Editing a minibinder against a HEPN domain protein

The starting design is a 64-residue minibinder that lays two helices across a mostly helical surface of its target, a HEPN domain protein from Betaproteobacteria.

Starting design: MTKEERKRKLKEVMDMMMEYSDENDEEVFNSEPKDYKKLDEEFHKKKLELFEEMLKIARAPDDQ

Target: MSSPAEFALGLLHRARDDAYVVVQLVPDHAAPDWVIGFHAQQAAEKALKAVLASANVVFPRTHNIAMLLALLRQNGIQPPKQSTLLERLTPFGVAARYDSELDQSFTLDRALTQTEIIAVLEWSEAVLTGVSKPEAESP

A model of the two together, with the target as the first chain:
């Protein structure tokens, strides 16, 4: 029974669903930034939690990307260098749950966000499948 | 559709997505490993349904 591995794969699958939404909406000018940012935040959060779960690291119920990244580092797990840029996504996951007027407050670098989400998901998948990818940074 | 109508409808669908995401986390937290795959399949299906609805709203033509 590999319950940590199965739990982690479920998180990764859900992260991929949120990333799919991001990829579809980034070119869509009708889609507002807060919708894209919400799904990007969810994808990043779940991808980081999947790695933590696969390593049997207990993590809090949080949307705070910086906290999850710090927890990974405290446990000797290094995400891609550019993953610290994901910390800017935290407001989209937090504010959307507590403030219904998000559409006027936040702007999103859509291309950078998509690139970073794809990178962190590829990294998470590599960790969960046992393929080490410490060189996730691309020149 | 007007800008205000689109924002309202998107908010409604997104509120459902957020609520469903919270329910998913709680359901998995309280479940046993033997149920993880079934739950994952259910979550995926529902996510796609809400995403399709969101796309219809986002891409609906403006009234003007």
């Amino acid at each position: 029974m590999s319950s940590p591995a199965e739990f982690a794969l479920g998180l990764l699958h859900r992260a991929r669903d949120d990333a799919y939404v991001v990829v579809q909406l980034v070119p869509d000018h009708a889609a507002p930034d807060w919708v894209i940012g919400f799904h990007a935040q969810q994808a990043a959060e779940k991808a980081l939690k999947a790695v933590l779960a696969s390593a049997n690291v207990v993590f809090p119920r949080t949307h705070n990307i910086a906290m999850l990244l710090a927890l990974l580092r405290q446990n000797g797990i290094q995400p891609p260098k550019q993953s610290t840029l994901l910390e800017r996504l935290t407001p989209f996951g937090v504010a959307a749950r507590y403030d219904s007027e998000l559409d006027q407050s936040f702007t999103l670098d859509r291309a950078l966000t998509q690139t970073e989400i794809i990178a962190v998901l590829e990294w998470s998948e590599a960790v969960l499948t046992g393929v080490s990818k410490p060189e996730a940074e691309s020149p | 559709m007007t800008k205000e109508e689109r924002k309202r409808k998107l908010k409604e669908v997104m509120d459902m997505m957020m609520e469903y995401s919270d329910e998913n986390d709680e359901e998995v937290f309280n479940s046993e490993p033997k149920d993880y795959k079934k739950l994952d399949e259910e979550f995926h299906k529902k996510k796609l349904e809400l995403f399709e609805e969101m796309l219809k709203i986002a891409r609906a033509p403006d009234d003007q």

On the binder's first helix, Met14 nestles among target Trp34, Val35, Phe38 and His39. On the second, Lys47 pairs with target Asp18, Phe51 rests against target Tyr20, Val21 and Gln24, and Arg59 pairs with target Asp28. Nothing here is measured experimentally; all structures and binding effects are computed predictions. Each trial is made from, and compared with, the parent sequence, meaning the best design so far.

1. What does Lys7Arg/Leu10Phe/Met54Arg do to the binder? Prediction: Predicted affinity decreases, and the parent sequence stays. In the parent, Lys7 forms a salt bridge with target Asp103, while Leu10 and Met54 touch target Pro32 and Leu25, respectively. The variant cannot be placed reliably, so contacts do not reveal which edit is responsible.

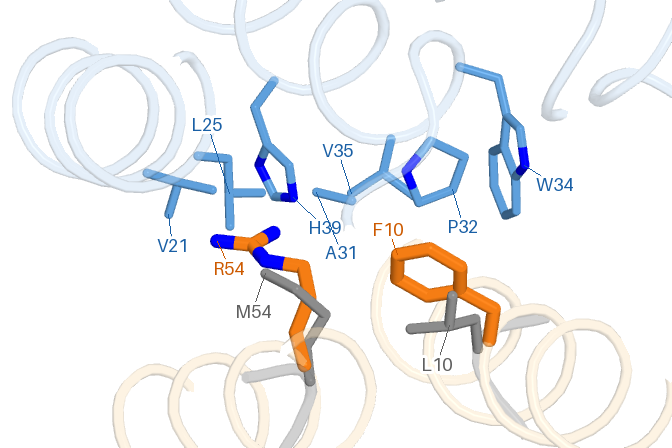
Met54Arg and Leu10Phe, overlaid on the earlier design's pose, with old side chains gray, new ones orange and target residues, including Leu25, Pro32 and Trp34, blue. Here and below, any dashes link polar atoms that lie close in one sampled model; some don't hold up in repeat predictions, and the text doesn't count them.

2. How does Lys47Phe fare? Prediction: Predicted affinity increases greatly, and the edit joins the parent sequence. This second-helix position trades a salt bridge to target Asp18 for a ring lying against target Asp17, Asp18, Val21 and His39. Binder Phe51 also gains target Leu25, though binder Ser21 loses its hydrogen bond to target Gln42. Covering this patch broadly seems worth more than pairing with its charge.

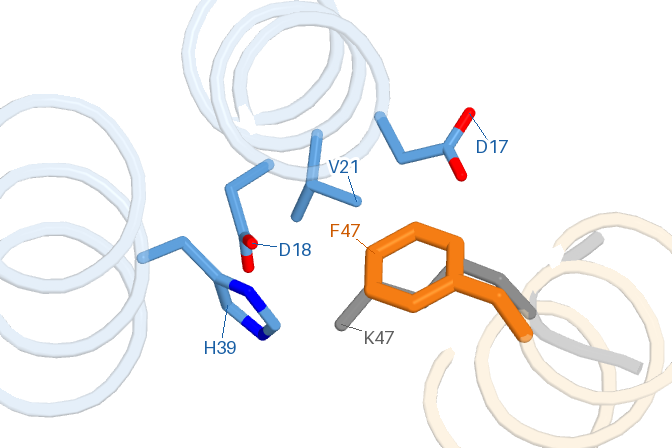
Lys47Phe beside target Asp17, Asp18, Val21 and His39.

3. What follows from Met14Trp? Prediction: There is a large decrease in predicted affinity, so Met14 stays. Its flexible chain fits among target Trp34, Val35, Phe38 and His39, whereas the tryptophan variant has no dependable placement. A rigid double ring is probably too bulky for this largely hydrophobic site.

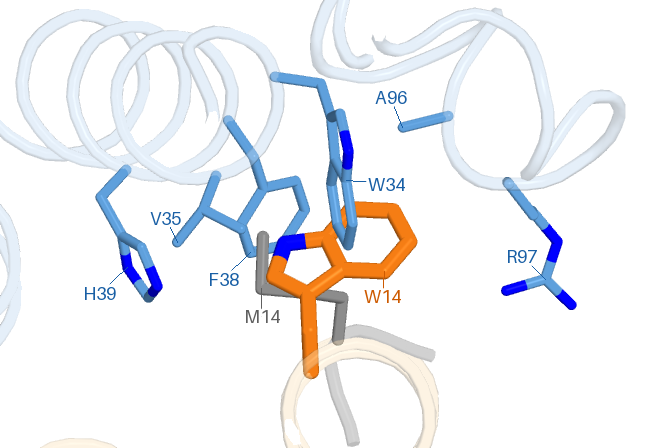
Met14Trp among target Trp34, Val35, Phe38 and His39.

4. What happens with Phe47Leu? Prediction: Predicted affinity decreases sharply, and the edit is dropped. The parent's ring spans target Asp17, Asp18, Val21 and His39; with leucine, how the binder sits becomes uncertain. Leucine is hydrophobic too, which suggests that the ring's size and flat shape matter.

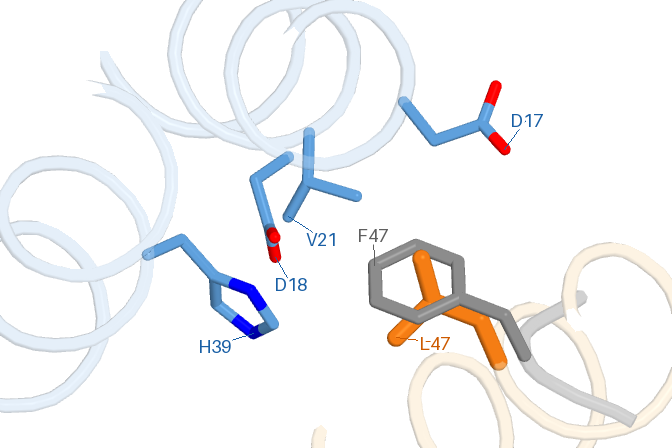
Phe47Leu with target Asp17, Asp18, Val21 and His39.

5. How does Glu26Ala/Phe47Gly/Phe51Trp compare? Prediction: Predicted affinity decreases greatly, leaving the parent sequence unchanged. The edits remove the acid paired with target Arg61, strip away the ring beside target Asp18 and enlarge the ring beside target Tyr20. No convincing bound arrangement emerges. Losing Phe47 is a plausible cause, given trial 4, but the effects are not separated here.

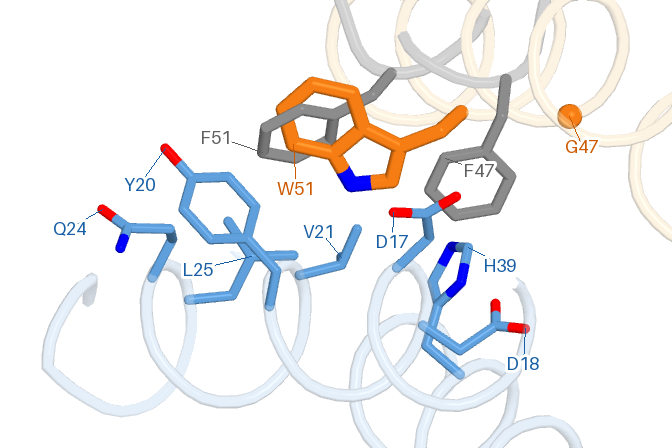
Phe51Trp and Phe47Gly near target Asp18, Tyr20, Val21 and Leu25.

6. What is the effect of Lys7Arg/Leu10Ile/Glu26Asp? Prediction: Predicted affinity decreases, and none of these first-helix edits is kept. Arg7 and Asp26 preserve the salt bridges to target Asp103 and Arg61, with Arg7 leaning on target Trp34 in place of Ser100. Ile10 keeps target Trp34 but loses Pro32, and binder Phe29 parts from target Phe7. Even conservative replacements may loosen the fit by changing side-chain shape.

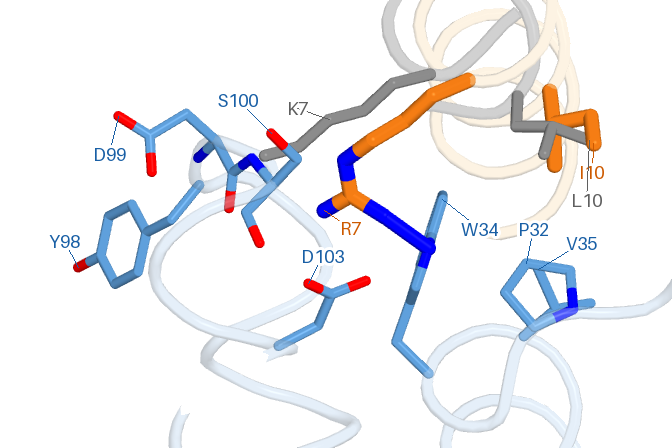
Lys7Arg and Leu10Ile near target Pro32, Trp34, Ser100 and Asp103.

7. What does Tyr36His change? Prediction: The result is a decrease in predicted affinity, so Tyr36 remains. On the second helix, tyrosine lies against target Glu6 and Phe7. Histidine keeps Glu6 and hydrogen-bonds to target Ser2 but leaves Phe7, while binder Phe47 loses target His39. New hydrogen bonds at the tip of the target chain apparently fail to repay the lost aromatic contacts.

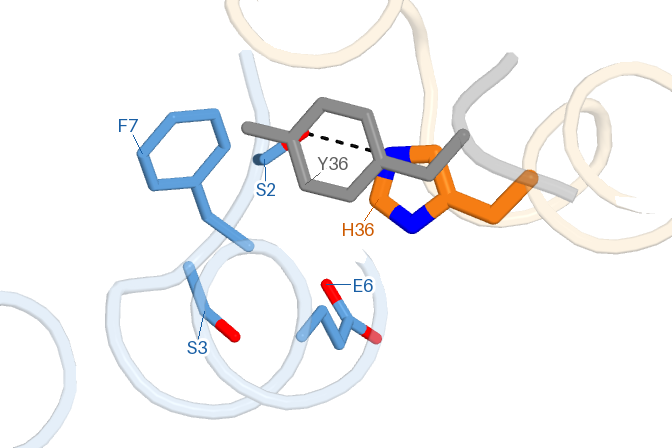
Tyr36His beside target Ser2, Ser3, Glu6 and Phe7.

8. What comes of Arg59His? Prediction: Predicted affinity increases, and His59 is carried forward. Near the end of the second helix, a salt bridge to target Asp28 becomes a hydrogen bond, and the ring also meets target Ala30. A compact polar side chain may suit this loop better than a long one. The gain comes although binder Phe47 loses touch with target His39.

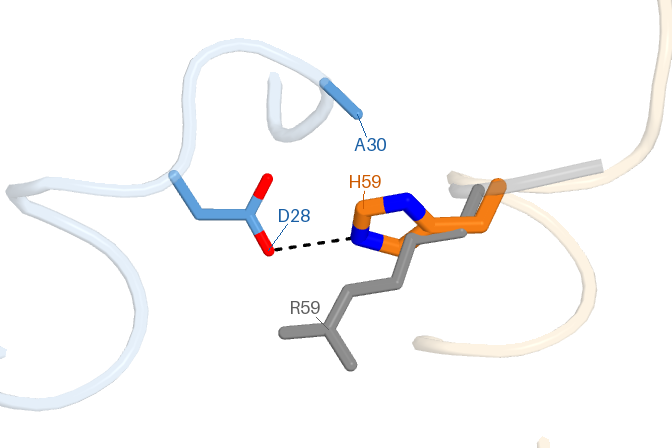
Arg59His beside target Asp28 and Ala30.

9. How does Leu10Ala/Lys11Arg/Phe43Met turn out? Prediction: Predicted affinity decreases steeply, and the parent sequence stands. Ala10 retains target Trp34 but not Pro32, position 11 shifts from target Tyr98 to Arg97, and position 43 still meets target Arg14. That arginine loses its hydrogen bond to binder Asn24 and its salt bridge to binder Asp25. Thinner hydrophobic contact and neighbouring positive charges could both contribute.

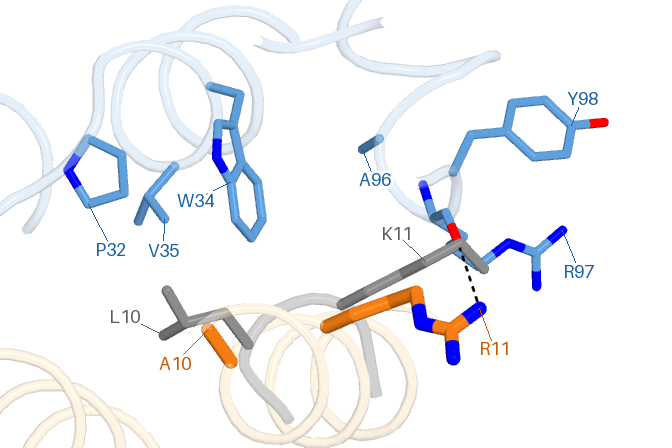
Lys11Arg and Leu10Ala near target Pro32, Trp34, Arg97 and Tyr98.

10. What does Phe47Ala do? Prediction: A large decrease in predicted affinity follows, and Phe47 is retained. The variant's position on the target is unresolved. A methyl group presumably cannot fill the space that the ring occupies against target Asp17, Asp18 and Val21, in keeping with the leucine result.

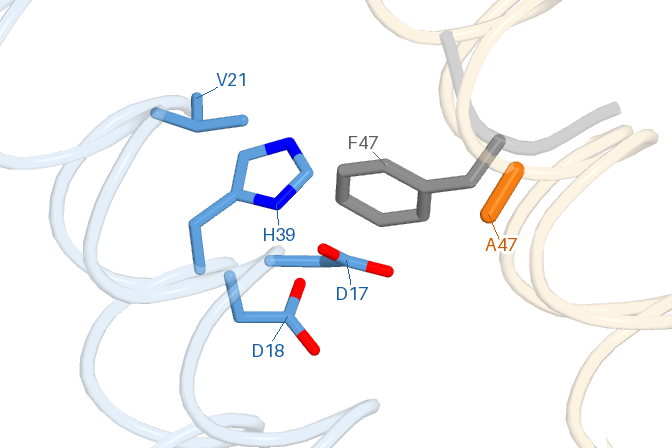
Phe47Ala with target Asp17, Asp18, Val21 and His39.

11. How does Phe47Tyr fare? Prediction: Predicted affinity decreases, so the edit is set aside. Tyrosine hydrogen-bonds to target Asp18 and touches target His39, but gives up phenylalanine's contacts with target Asp17 and Val21. The loss is milder than with leucine or alanine, suggesting that an aromatic ring suits the site but the hydroxyl draws it from its best position.

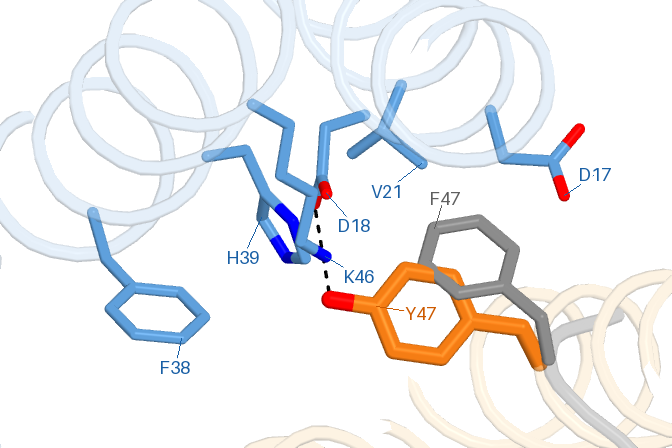
Phe47Tyr among target Asp17, Asp18, Val21 and His39.

12. What happens with Leu10Val/Pro33Lys/Phe51Trp? Prediction: Predicted affinity decreases greatly, and the edits are discarded. Val10 loses target Pro32, and Lys33 finds no lasting partner where proline touches target Ser3. Trp51 keeps target Val21 and Leu25 but loses Tyr20 and Gln24, so a larger ring need not reach more of the surface. Polar links to target Lys46 and Arg14 also go, and no single cause can be assigned.

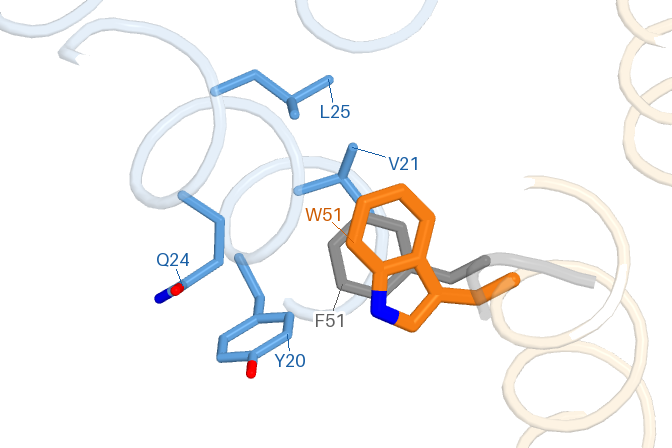
Phe51Trp beside target Tyr20, Val21, Gln24 and Leu25.

13. What follows from Met17Phe/Asp25Glu/Ala58Ile? Prediction: Predicted affinity increases, and all three edits enter the parent sequence. On the first helix, Phe17 adds target Phe38 to methionine's contact with target His39. On the second, Ile58 settles against target Ala30 and Ala31, where alanine only grazes Ala30. Glu25 gives up the salt bridge to target Arg14 and merely brushes target Phe7, Leu11 and Phe59. Added hydrophobic contact may outweigh this and other losses, though no edit is tested alone.

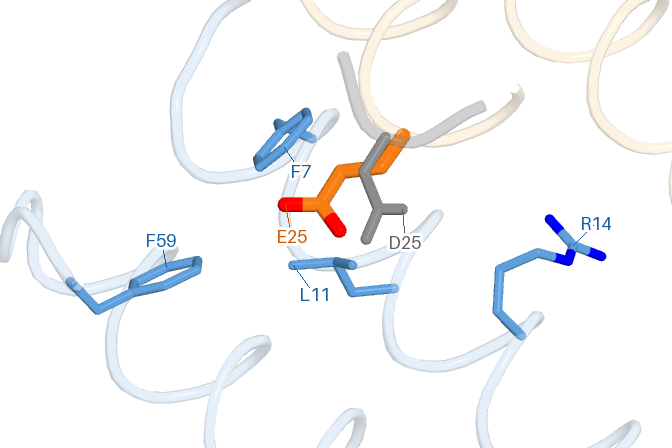
Asp25Glu near target Phe7, Leu11, Arg14 and Phe59.

14. What is the effect of Phe43Tyr? Prediction: Predicted affinity is essentially unchanged, and Phe43 stays. Either ring rests against target Arg14, and tyrosine adds a hydrogen bond to target Lys46. Other contacts come and go, with binder Met14 losing target Arg97 and binder Asn24 bonding to target Arg14. The new bonds may only offset the losses and the cost of displacing water.

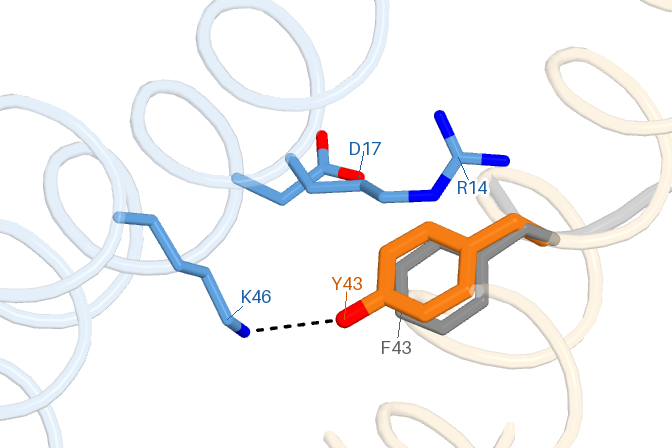
Phe43Tyr beside target Arg14, Asp17 and Lys46.

15. What does Lys7Arg do by itself? Prediction: Predicted affinity holds about level, so the parent sequence keeps lysine. Arginine lies against target Trp34, giving up lysine's contact with target Ser100 and salt bridge to target Asp103. Binder Glu26 meanwhile gains a salt bridge to target Arg61. This hints that the other edits drive the decreases in trials 1 and 6, although the parent sequences differ.

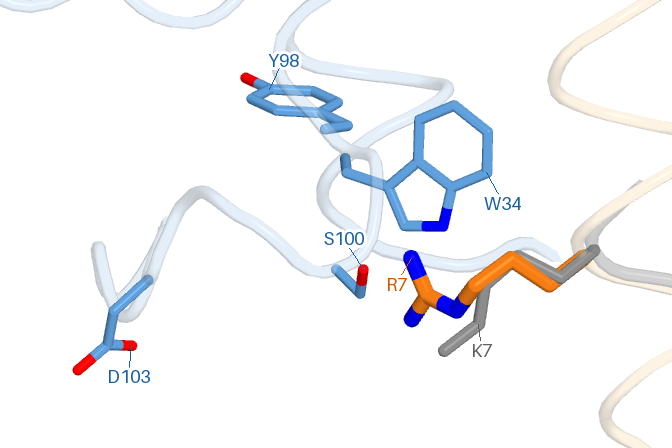
Lys7Arg near target Trp34, Tyr98, Ser100 and Asp103.

16. How does Ser21Pro compare? Prediction: It decreases predicted affinity and is not kept. Serine hydrogen-bonds to target Lys46, which proline only touches. Binder Lys11 and Met14 also lose packing against target Arg97, and binder Met18 loses target Gln42. Proline lacks the backbone hydrogen that a helix relies on, so it may distort the first helix.

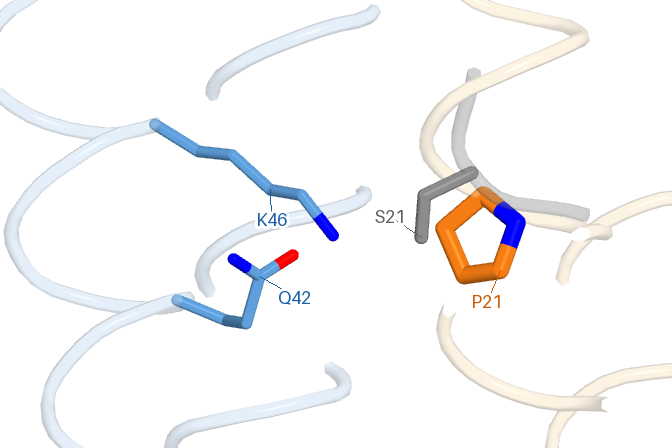
Ser21Pro beside target Gln42 and Lys46.

17. What comes of Phe17Gln/His44Tyr/Met54Arg? Prediction: Predicted affinity decreases sharply, and the parent sequence is retained. Gln17 only skims target Phe38 and His39, against which phenylalanine sits closely. Tyr44 touches target Asp17 without histidine's hydrogen bond, and Arg54 exchanges contact with target Val35 for a hydrogen bond to target His39. Polar side chains at hydrophobic sites plausibly hurt, as may the lost bond, but their shares are unknown.

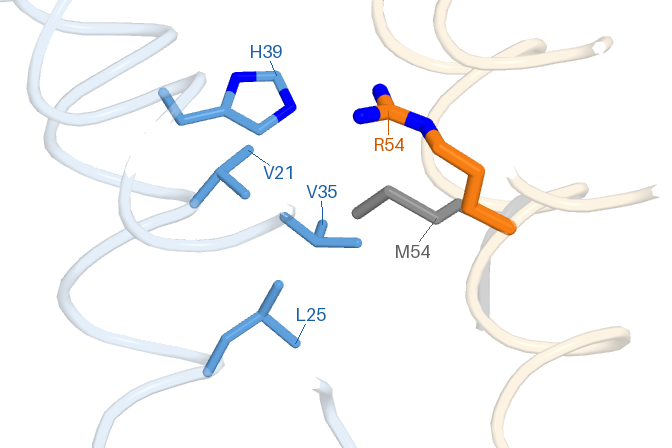
Met54Arg among target Val21, Leu25, Val35 and His39.

The best design overall comes from trial 13. It carries Met17Phe/Asp25Glu/Lys47Phe/Ala58Ile/Arg59His, with a confidently modelled interface and far higher predicted affinity than the start.

Final design: MTKEERKRKLKEVMDMFMEYSDENEEEVFNSEPKDYKKLDEEFHKKFLELFEEMLKIIHAPDDQ

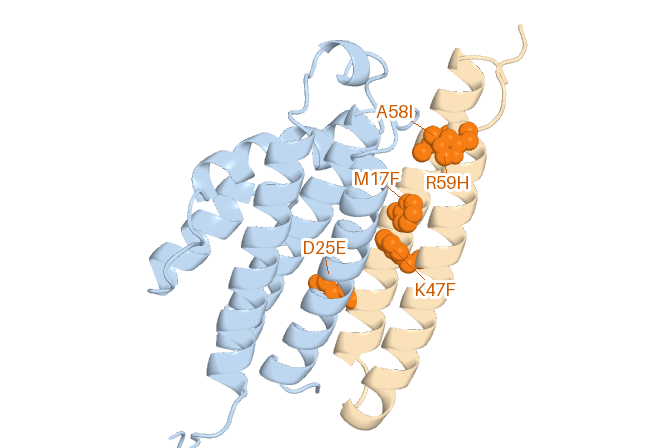
The whole final complex, with the target pale blue, the binder pale orange and side chains that differ from the start as orange spheres.

What does this target want from a binder? The predictions most clearly favor phenylalanine at binder position 47, against target Asp17, Asp18 and Val21, over lysine, leucine, alanine or tyrosine. Single edits also favor flexible methionine over tryptophan at 14, tyrosine over histidine at 36, serine over proline at 21, and histidine over arginine at 59, beside target Asp28.

Less directly, combined edits support hydrophobic side chains along both helices: Leu10 against target Pro32 and Trp34, Phe17 against target Phe38 and His39, Phe51 around target Val21, Met54 against target Val35, and Ile58 against target Ala30 and Ala31. In the final model, binder Asp15 and Asp40 pair with target Arg97 and Arg14, and binder His44 hydrogen-bonds to target Asp17, though none is tested alone.

The predictions argue against shrinking position 47, crowding position 14 or putting proline at 21, and more tentatively against shortening Leu10 or making 17 and 54 polar. They favor close-fitting hydrophobic contact, and an extra hydrogen bond, as with tyrosine at 43 or 47, does not by itself ensure higher predicted affinity.